The binder covered a mostly helical stretch of Protein C10 from Pycnococcus provasolii, a surface rich in methionine and leucine with charged residues scattered around it. All structures and outcomes here came from computer prediction, and real binding may differ.

The target: MASAFPAAPGGLAPPPMPTLTKENALSALKEVNEVCNANAQKLETAKAMSMGADGKPDVMKVMMVGMPIALDLAKDILAKYGFPADQGGLLAFFAACKAHDTDDEIKELAKNMRDAFLPPEVAAMLTMMMGGMGGAPTMP

The starting minibinder, 72 residues long: QSRFERLIRELGKYMNKHRRAVKKAMKKKGSTDLKAYLKVSFKVFKKMSPEDKRGFFRFARLFFRQLFGISQ

Backbone model:
Amino acid sequence: MASAFPAAPGGLAPPPMPTLTKENALSALKEVNEVCNANAQKLETAKAMSMGADGKPDVMKVMMVGMPIALDLAKDILAKYGFPADQGGLLAFFAACKAHDTDDEIKELAKNMRDAFLPPEVAAMLTMMMGGMGGAPTMP
Amino acid sequence: QSRFERLIRELGKYMNKHRRAVKKAMKKKGSTDLKAYLKVSFKVFKKMSPEDKRGFFRFARLFFRQLFGISQ
């Protein structure tokens, strides 16, 4: 398999993050969606556990349960498409897919993946928190 | 290259460090229960240094912004 990482220029610079062609983004997202569907009950339990006492998502619980489970389910697919099998690689994978957001199928599959991993209410909560977090984190 | 890529590399290590510690603790406990996982995850987080906690939060912020399409 051809490496997606050019050699680091002139020294210790880290390799560039991988990119995906449109075809590979579609293929990878289909694989991720299949894994999410095969694990739907575990993912729904994780999302339910991520809700706070007030009925809104608890950001810490989302981070402590949702993100590790997402990585565990996706790590082999990340590696297959040249991404590190860690949290940074998962994020880089999302970004590489987002480069193809003009494709409706990719956009829909990416949304289905996010909805499988995390409560949809998190987006509204993050909008509020990001506006309020302008200069400082909310957690000590 | 881009600021986003630099932040992924710089901050991802904090999340990975926490995840590895939690997985090690869960393996020692011999449990795969999600409720136990959540409790262990918080316990490990509470023992992290202030700098490691800050890195964890910064990665979480970056991750959620990207994951939910909350851009700029």

The binder's first helix ran past the target's M17 and Q87, its second lay over M49, M60 and M64, and its third reached from M63 to F94 and L126. Each candidate was built on the working design, the best one so far, and compared with it.

## Candidate 1: R9Y and N16R

Predicted affinity went down with R9Y and N16R. In the binder's first helix, Y9 stayed against the target's P14 but lost arginine's hydrogen bond to the P15 backbone. R16 formed a salt bridge with the target's D86, giving up asparagine's hydrogen bonds to D86 and the Q87 backbone. The new charge pair may not have repaid those losses.

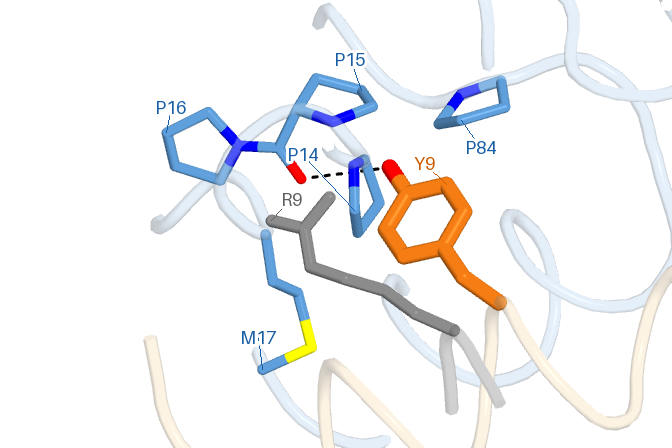
R9Y near the target's P14, P15 and M17, with the old side chain gray, the new one orange and target residues blue. Dashes in these pictures mark polar contacts in a single prediction; the text goes by what most predictions agree on, which may be fewer bonds.

## Candidate 2: L34F and F45Y

L34F and F45Y, both in the second helix, were predicted to make a poorer binder. F34 kept the target's T45 and I69 but traded M49 for K42, while Y45 still lay on M60 and M64. The binder shifted, and its N16 and R19 lost their polar links to the target, perhaps because the larger side chains fitted awkwardly.

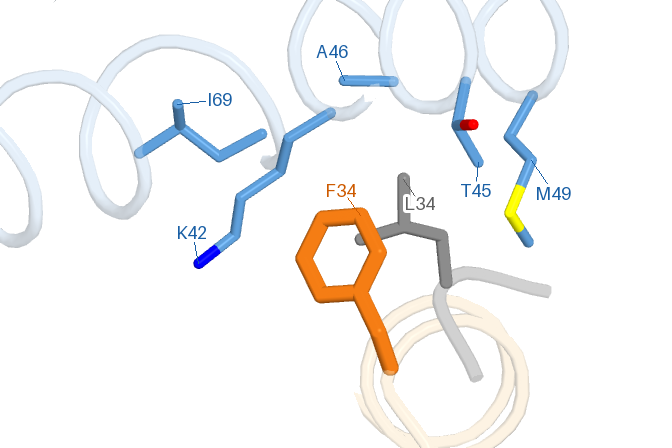
L34F among the target's K42, T45, M49 and I69.

## Candidate 3: Y37F and F63K

The variant with Y37F and F63K performed far worse in the prediction. The binder's Y37 had rested on the target's P68, and its F63 on M67, L91 and F94. No reliable bound arrangement emerged, so new contacts could not be read. Putting a charge into that oily patch seemed a likelier cause than removing a hydroxyl.

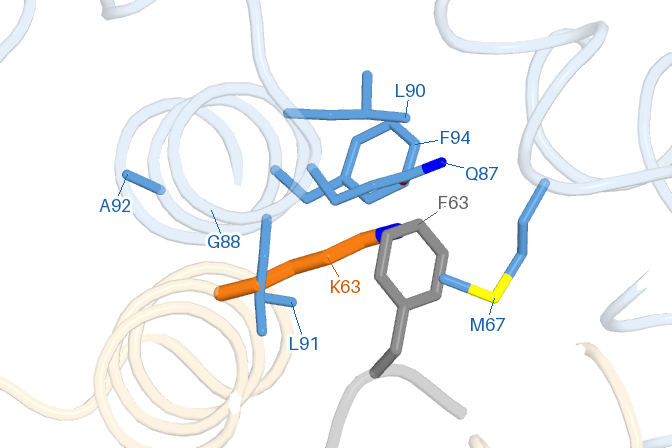
F63K laid onto the earlier design's pose, beside the target's M67, L91 and F94.

## Candidate 4: F42Y and R54I

The computed effect of F42Y and R54I was neutral, and the working design stayed. The binder's F42 had touched the target's M60, K61 and M64, whereas Y42 kept only M64. Position 54 had no lasting contact either way. Why the reduced packing cost so little was unclear.

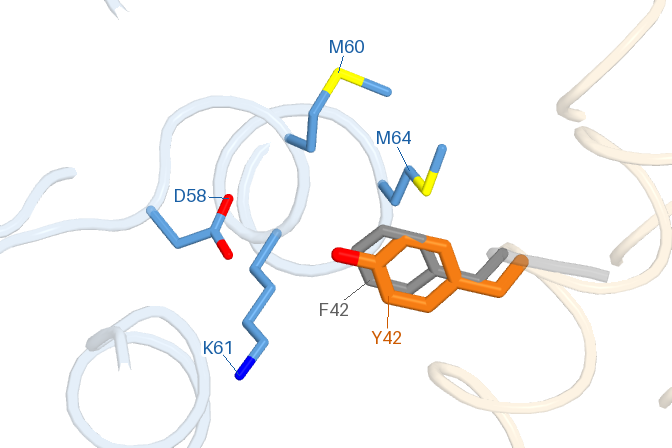
F42Y next to the target's M60, K61 and M64.

## Candidate 5: I8F and F57S

I8F and F57S brought a large loss of predicted binding. The binder's I8 had nestled among the target's M17, G88, L91 and A92, but F8 met only L91. In the third helix, F57 had covered the target's M60 and M139, while S57 just grazed M60. One site plausibly had too much bulk and the other too little.

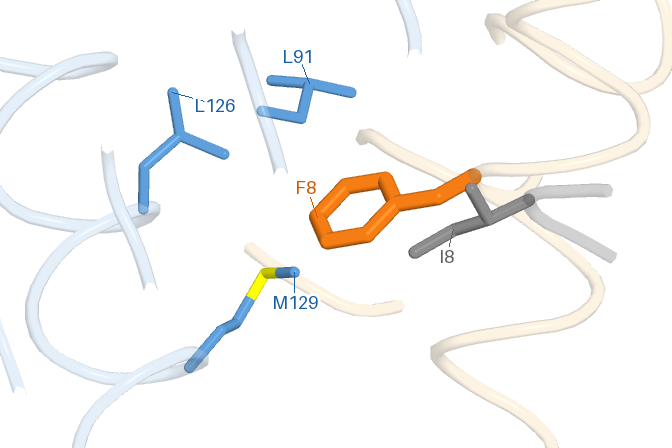
I8F with the target's L91, L126 and M129, the old binder laid onto the new pose.

## Candidate 6: F63K and Q66D

Predicted affinity fell steeply with F63K and Q66D. K63 left the target's M67, L91 and F94 and only brushed M125, D66 lost glutamine's hold on L91 and A95, and the binder moved. Both candidates carrying F63K had now fared very poorly, suggesting that this site needed a hydrophobic side chain, though the swap was never tried alone.

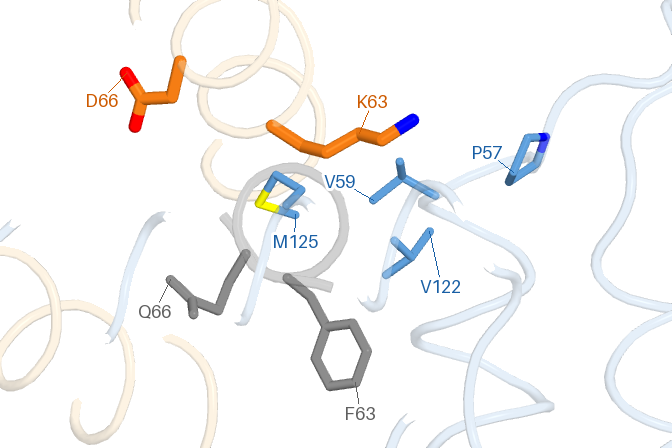
F63K and Q66D with the target's P57, V59, V122 and M125, the old binder laid onto the new pose.

## Candidate 7: F4N and H18L

F4N and H18L were expected to weaken the binder. In the first helix, F4 had lain across the target's L91 and A95, but the small, polar N4 hardly reached A95. L18 did not keep histidine's contact with the target's M64. Either loss of packing could have been responsible.

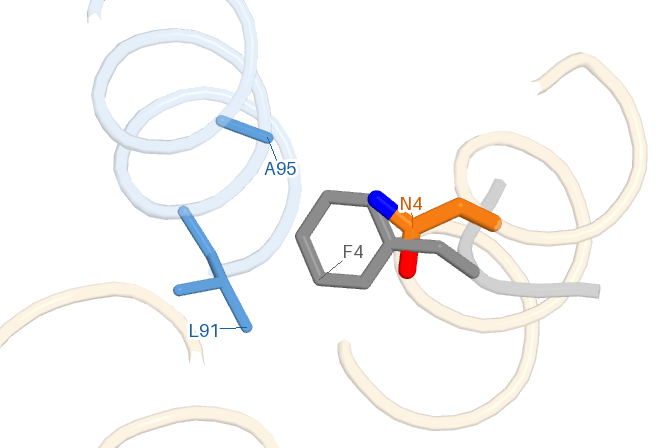
F4N beside the target's L91 and A95.

## Candidate 8: F4I and K23R

With F4I and K23R, modelled binding fell short of the working design. The binder's R23 preserved lysine's salt bridge to the target's D72 and no longer sat close to the like-charged K75. I4, however, lost both L91 and A95 on the target. Since asparagine had also come up short, position 4 may have needed phenylalanine's reach as well as its oiliness.

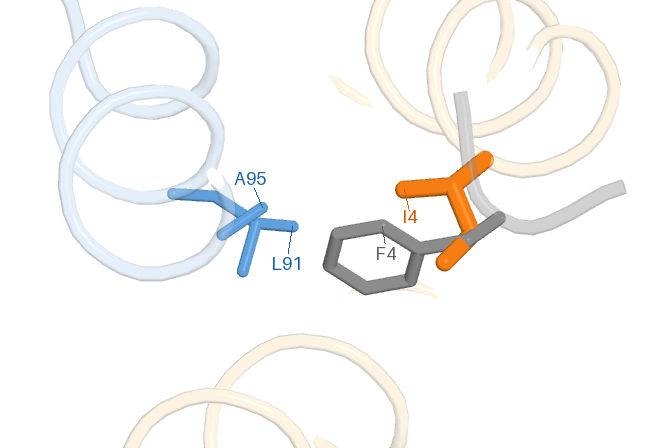
F4I beside the target's L91 and A95.

## Candidate 9: E5I and M15L

The predicted effect of E5I and M15L was detrimental. I5 still touched the target's M17, and L15 kept M63 and Q87 while adding M67. Yet the binder shifted, and its N16 lost the hydrogen bond to the target's D86. Branched leucine may have fitted less easily than flexible methionine, but the local contacts offered no clear explanation.

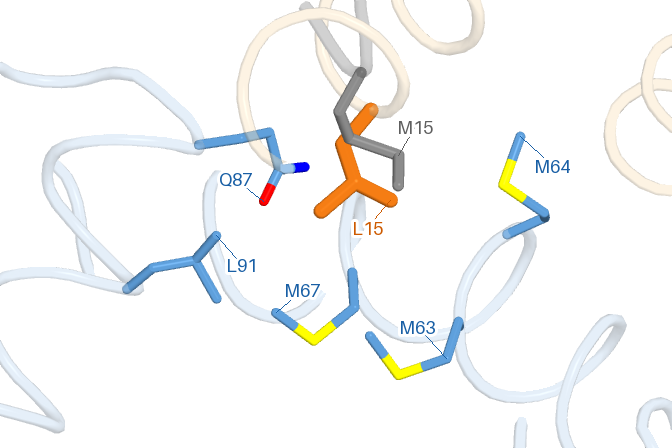
M15L among the target's M63, M67 and Q87.

## Candidate 10: R19Q and R61M

R19Q and R61M gave a gain in predicted binding. In the first helix, R19 had paired with the target's D72 but also sat near the positive K75. Neutral Q19 gave up both interactions and the L71 contact, stayed on P68 and hydrogen-bonded to Q87. In the third helix, M61 packed against the target's M130, where arginine had found no stable partner.

Less repulsion, a new hydrogen bond and added hydrophobic contact could each have helped. Both swaps entered the working design.

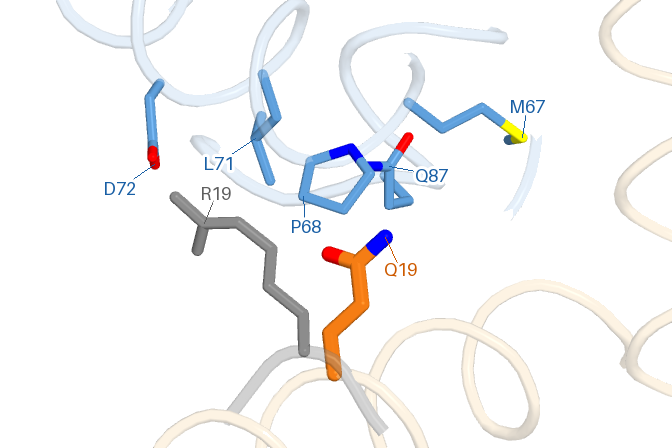
R19Q near the target's P68, L71, D72 and Q87.

## Candidate 11: F57L and R58K

Computed affinity dropped with F57L and R58K. The binder's F57 now spanned the target's M60 and M63, and the smaller L57 reached only M60. Position 58 stayed clear of the target. Together with the earlier serine variant, this hinted that the methionines were best covered by a full aromatic ring.

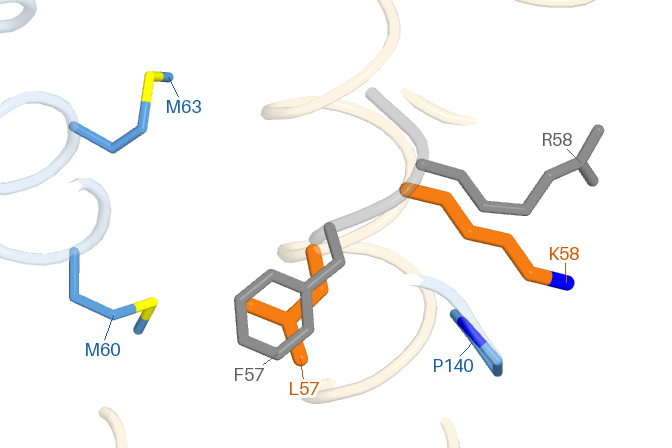
F57L and R58K with the target's M60, M63 and P140.

## Candidate 12: E10L and Q66E

E10L and Q66E were predicted to make a better binder. Position 10 had no persistent target contact before or after. In the third helix, E66 kept the target's L91, let go of A95 and formed a salt bridge with K98. Glutamate offered glutamine's length plus a complementary charge, a plausible source of the gain, although L10 may have contributed indirectly. Both swaps were carried forward.

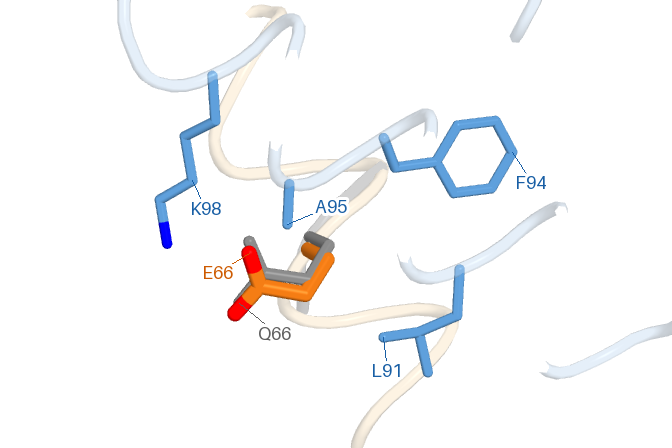
Q66E beside the target's L91, A95 and K98.

## Candidate 13: K13A and Y37K

The variant with K13A and Y37K performed worse in the model. Neither residue at binder position 13 engaged the target. Y37 had packed against the target's P68, which K37 scarcely touched, and the binder's Q19 lost its hydrogen bond to Q87. Aromatic rings stack well on proline, and lysine was probably a poor stand-in.

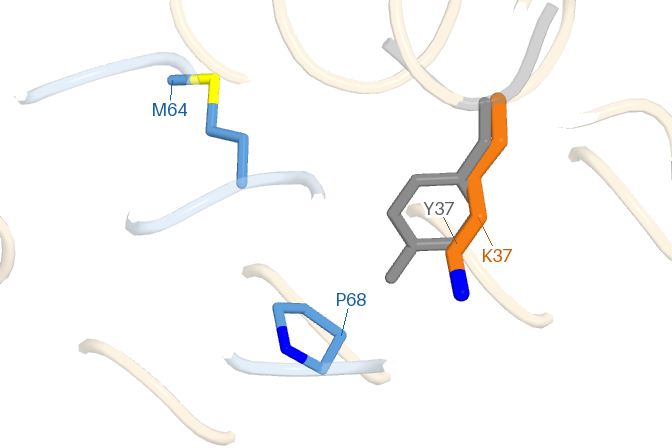
Y37K near the target's M64 and P68.

## Candidate 14: F42R and F59Y

F42R and F59Y had an unfavorable effect on predicted binding. R42 replaced packing on the target's M60, K61 and M64 with a positive charge near K61. The binder's F59 had sat among the target's M67, Q87, G88 and L91, but Y59 held none of them, and the binder shifted. Charge repulsion and a hydroxyl in a snug site were both plausible causes.

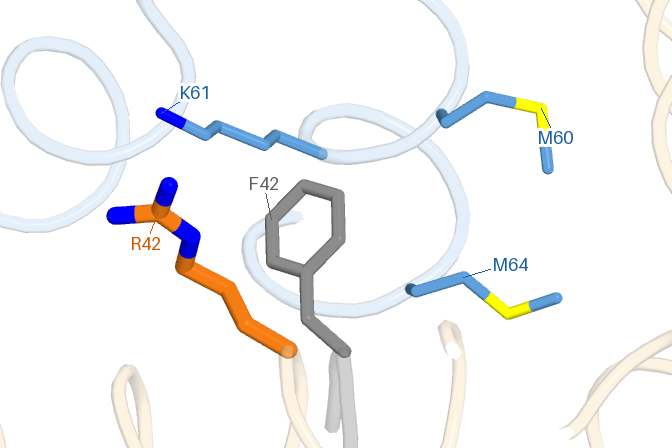
F42R facing the target's M60, K61 and M64.

## Candidate 15: R9Y and F68A

R9Y and F68A produced no real change in predicted binding and were not kept. Y9 touched the target's P14 instead of M17. The binder's F68 had covered the target's R114, L118, A123 and L126, while A68 only skimmed the first two. New contacts from the binder's F64 and E66 may have compensated. R9Y's tolerance here also cast suspicion on N16R in the first candidate.

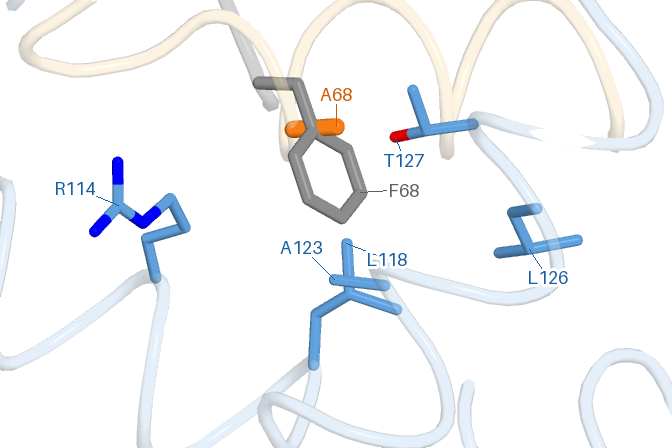
F68A near the target's R114, L118, A123 and L126.

## Candidate 16: E66S and F68W

Predicted affinity declined with E66S and F68W. Short, uncharged S66 lost the salt bridge to the target's K98 and made only glancing contact with L91 and F94. W68, despite its size, packed only against the target's A123. The result fitted a useful role for glutamate, though tryptophan could also have been too bulky.

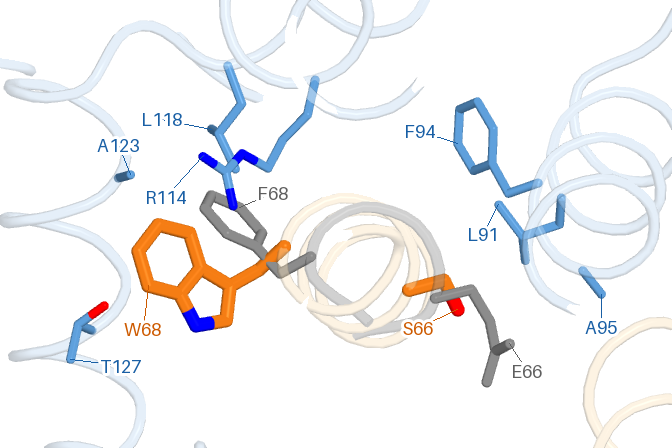
F68W and E66S with the target's L91, F94, R114, L118 and A123.

## Candidate 17: F64L and F68A

F64L and F68A were predicted to leave binding about unchanged, so the working design stood. The binder's F64 had touched the target's V62, M67, L118, L126 and M130, whereas L64 settled on V59, V62 and M63. A68 retained just the target's L126. This end of the third helix seemed able to repack around smaller hydrophobic residues.

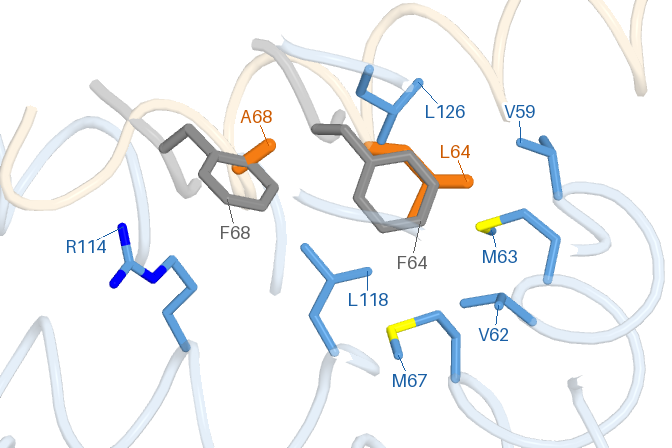
F64L and F68A among the target's V59, V62, M63, L118 and L126.

## Candidate 18: E5V and F42L

The variant with E5V and F42L performed far worse in the prediction. V5 still touched the target's M17 but lost glutamate's hydrogen bond to its backbone and the contact with P16. L42 kept only the target's M64. So had Y42, without harm, which left the lost aromatic ring or the swap at position 5 as possible causes. The contacts alone did not explain so large a drop.

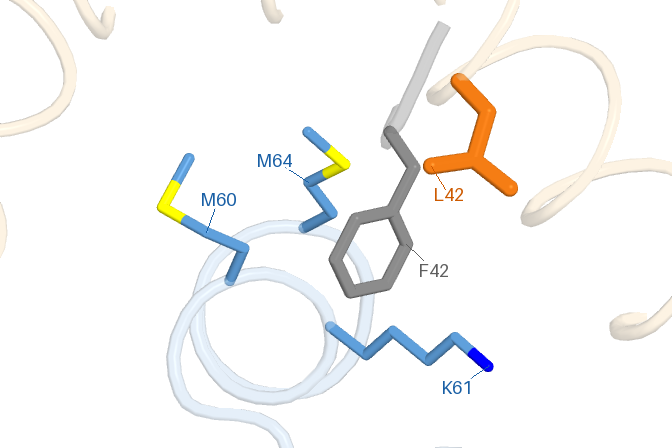
F42L next to the target's M60, K61 and M64.

## The final design

Candidate 12 was the overall best, carrying E10L, R19Q, R61M and Q66E. It was predicted to bind far better than the starting design, with a confidently modelled interface.

Its sequence: QSRFERLIRLLGKYMNKHQRAVKKAMKKKGSTDLKAYLKVSFKVFKKMSPEDKRGFFRFAMLFFRELFGISQ

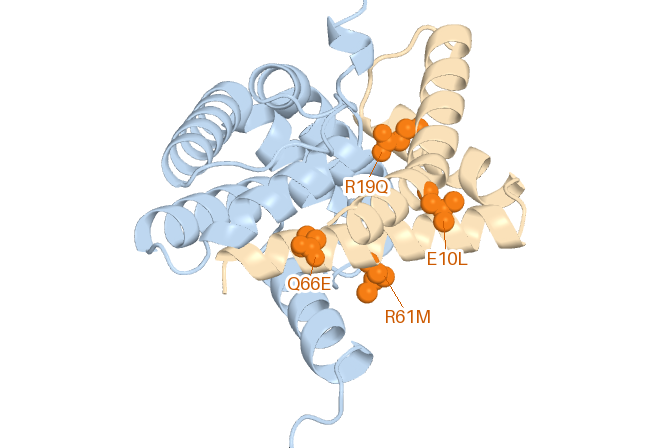
The final complex, with the target pale blue, the binder pale orange and the side chains that differ from the start as orange spheres.

## What this target wants

The predictions favored broad hydrophobic cover, though paired swaps left each position's role an inference. The binder's F63 and F59 lay on the target's M67 and L91, with F63 also reaching F94. Binder F57 and an aromatic ring at 42 covered the methionines around the target's M60, while Y37 rested on P68. Compact I8 suited the space by the target's G88 and A92, and the better designs kept F4, M15 and L34 and added M61 against the target's M130.

Around that core, the predictions favored well-placed polar groups on the binder: E5 at the target's M17 backbone, N16 at D86, neutral Q19 at Q87 and negative E66 at K98.

They argued against positive charges at binder positions 37, 42 and 63, smaller side chains at 4 and 57, and extra bulk at 8, 34 and 59. Positions 64 and 68 tolerated smaller hydrophobic residues, but with no predicted gain.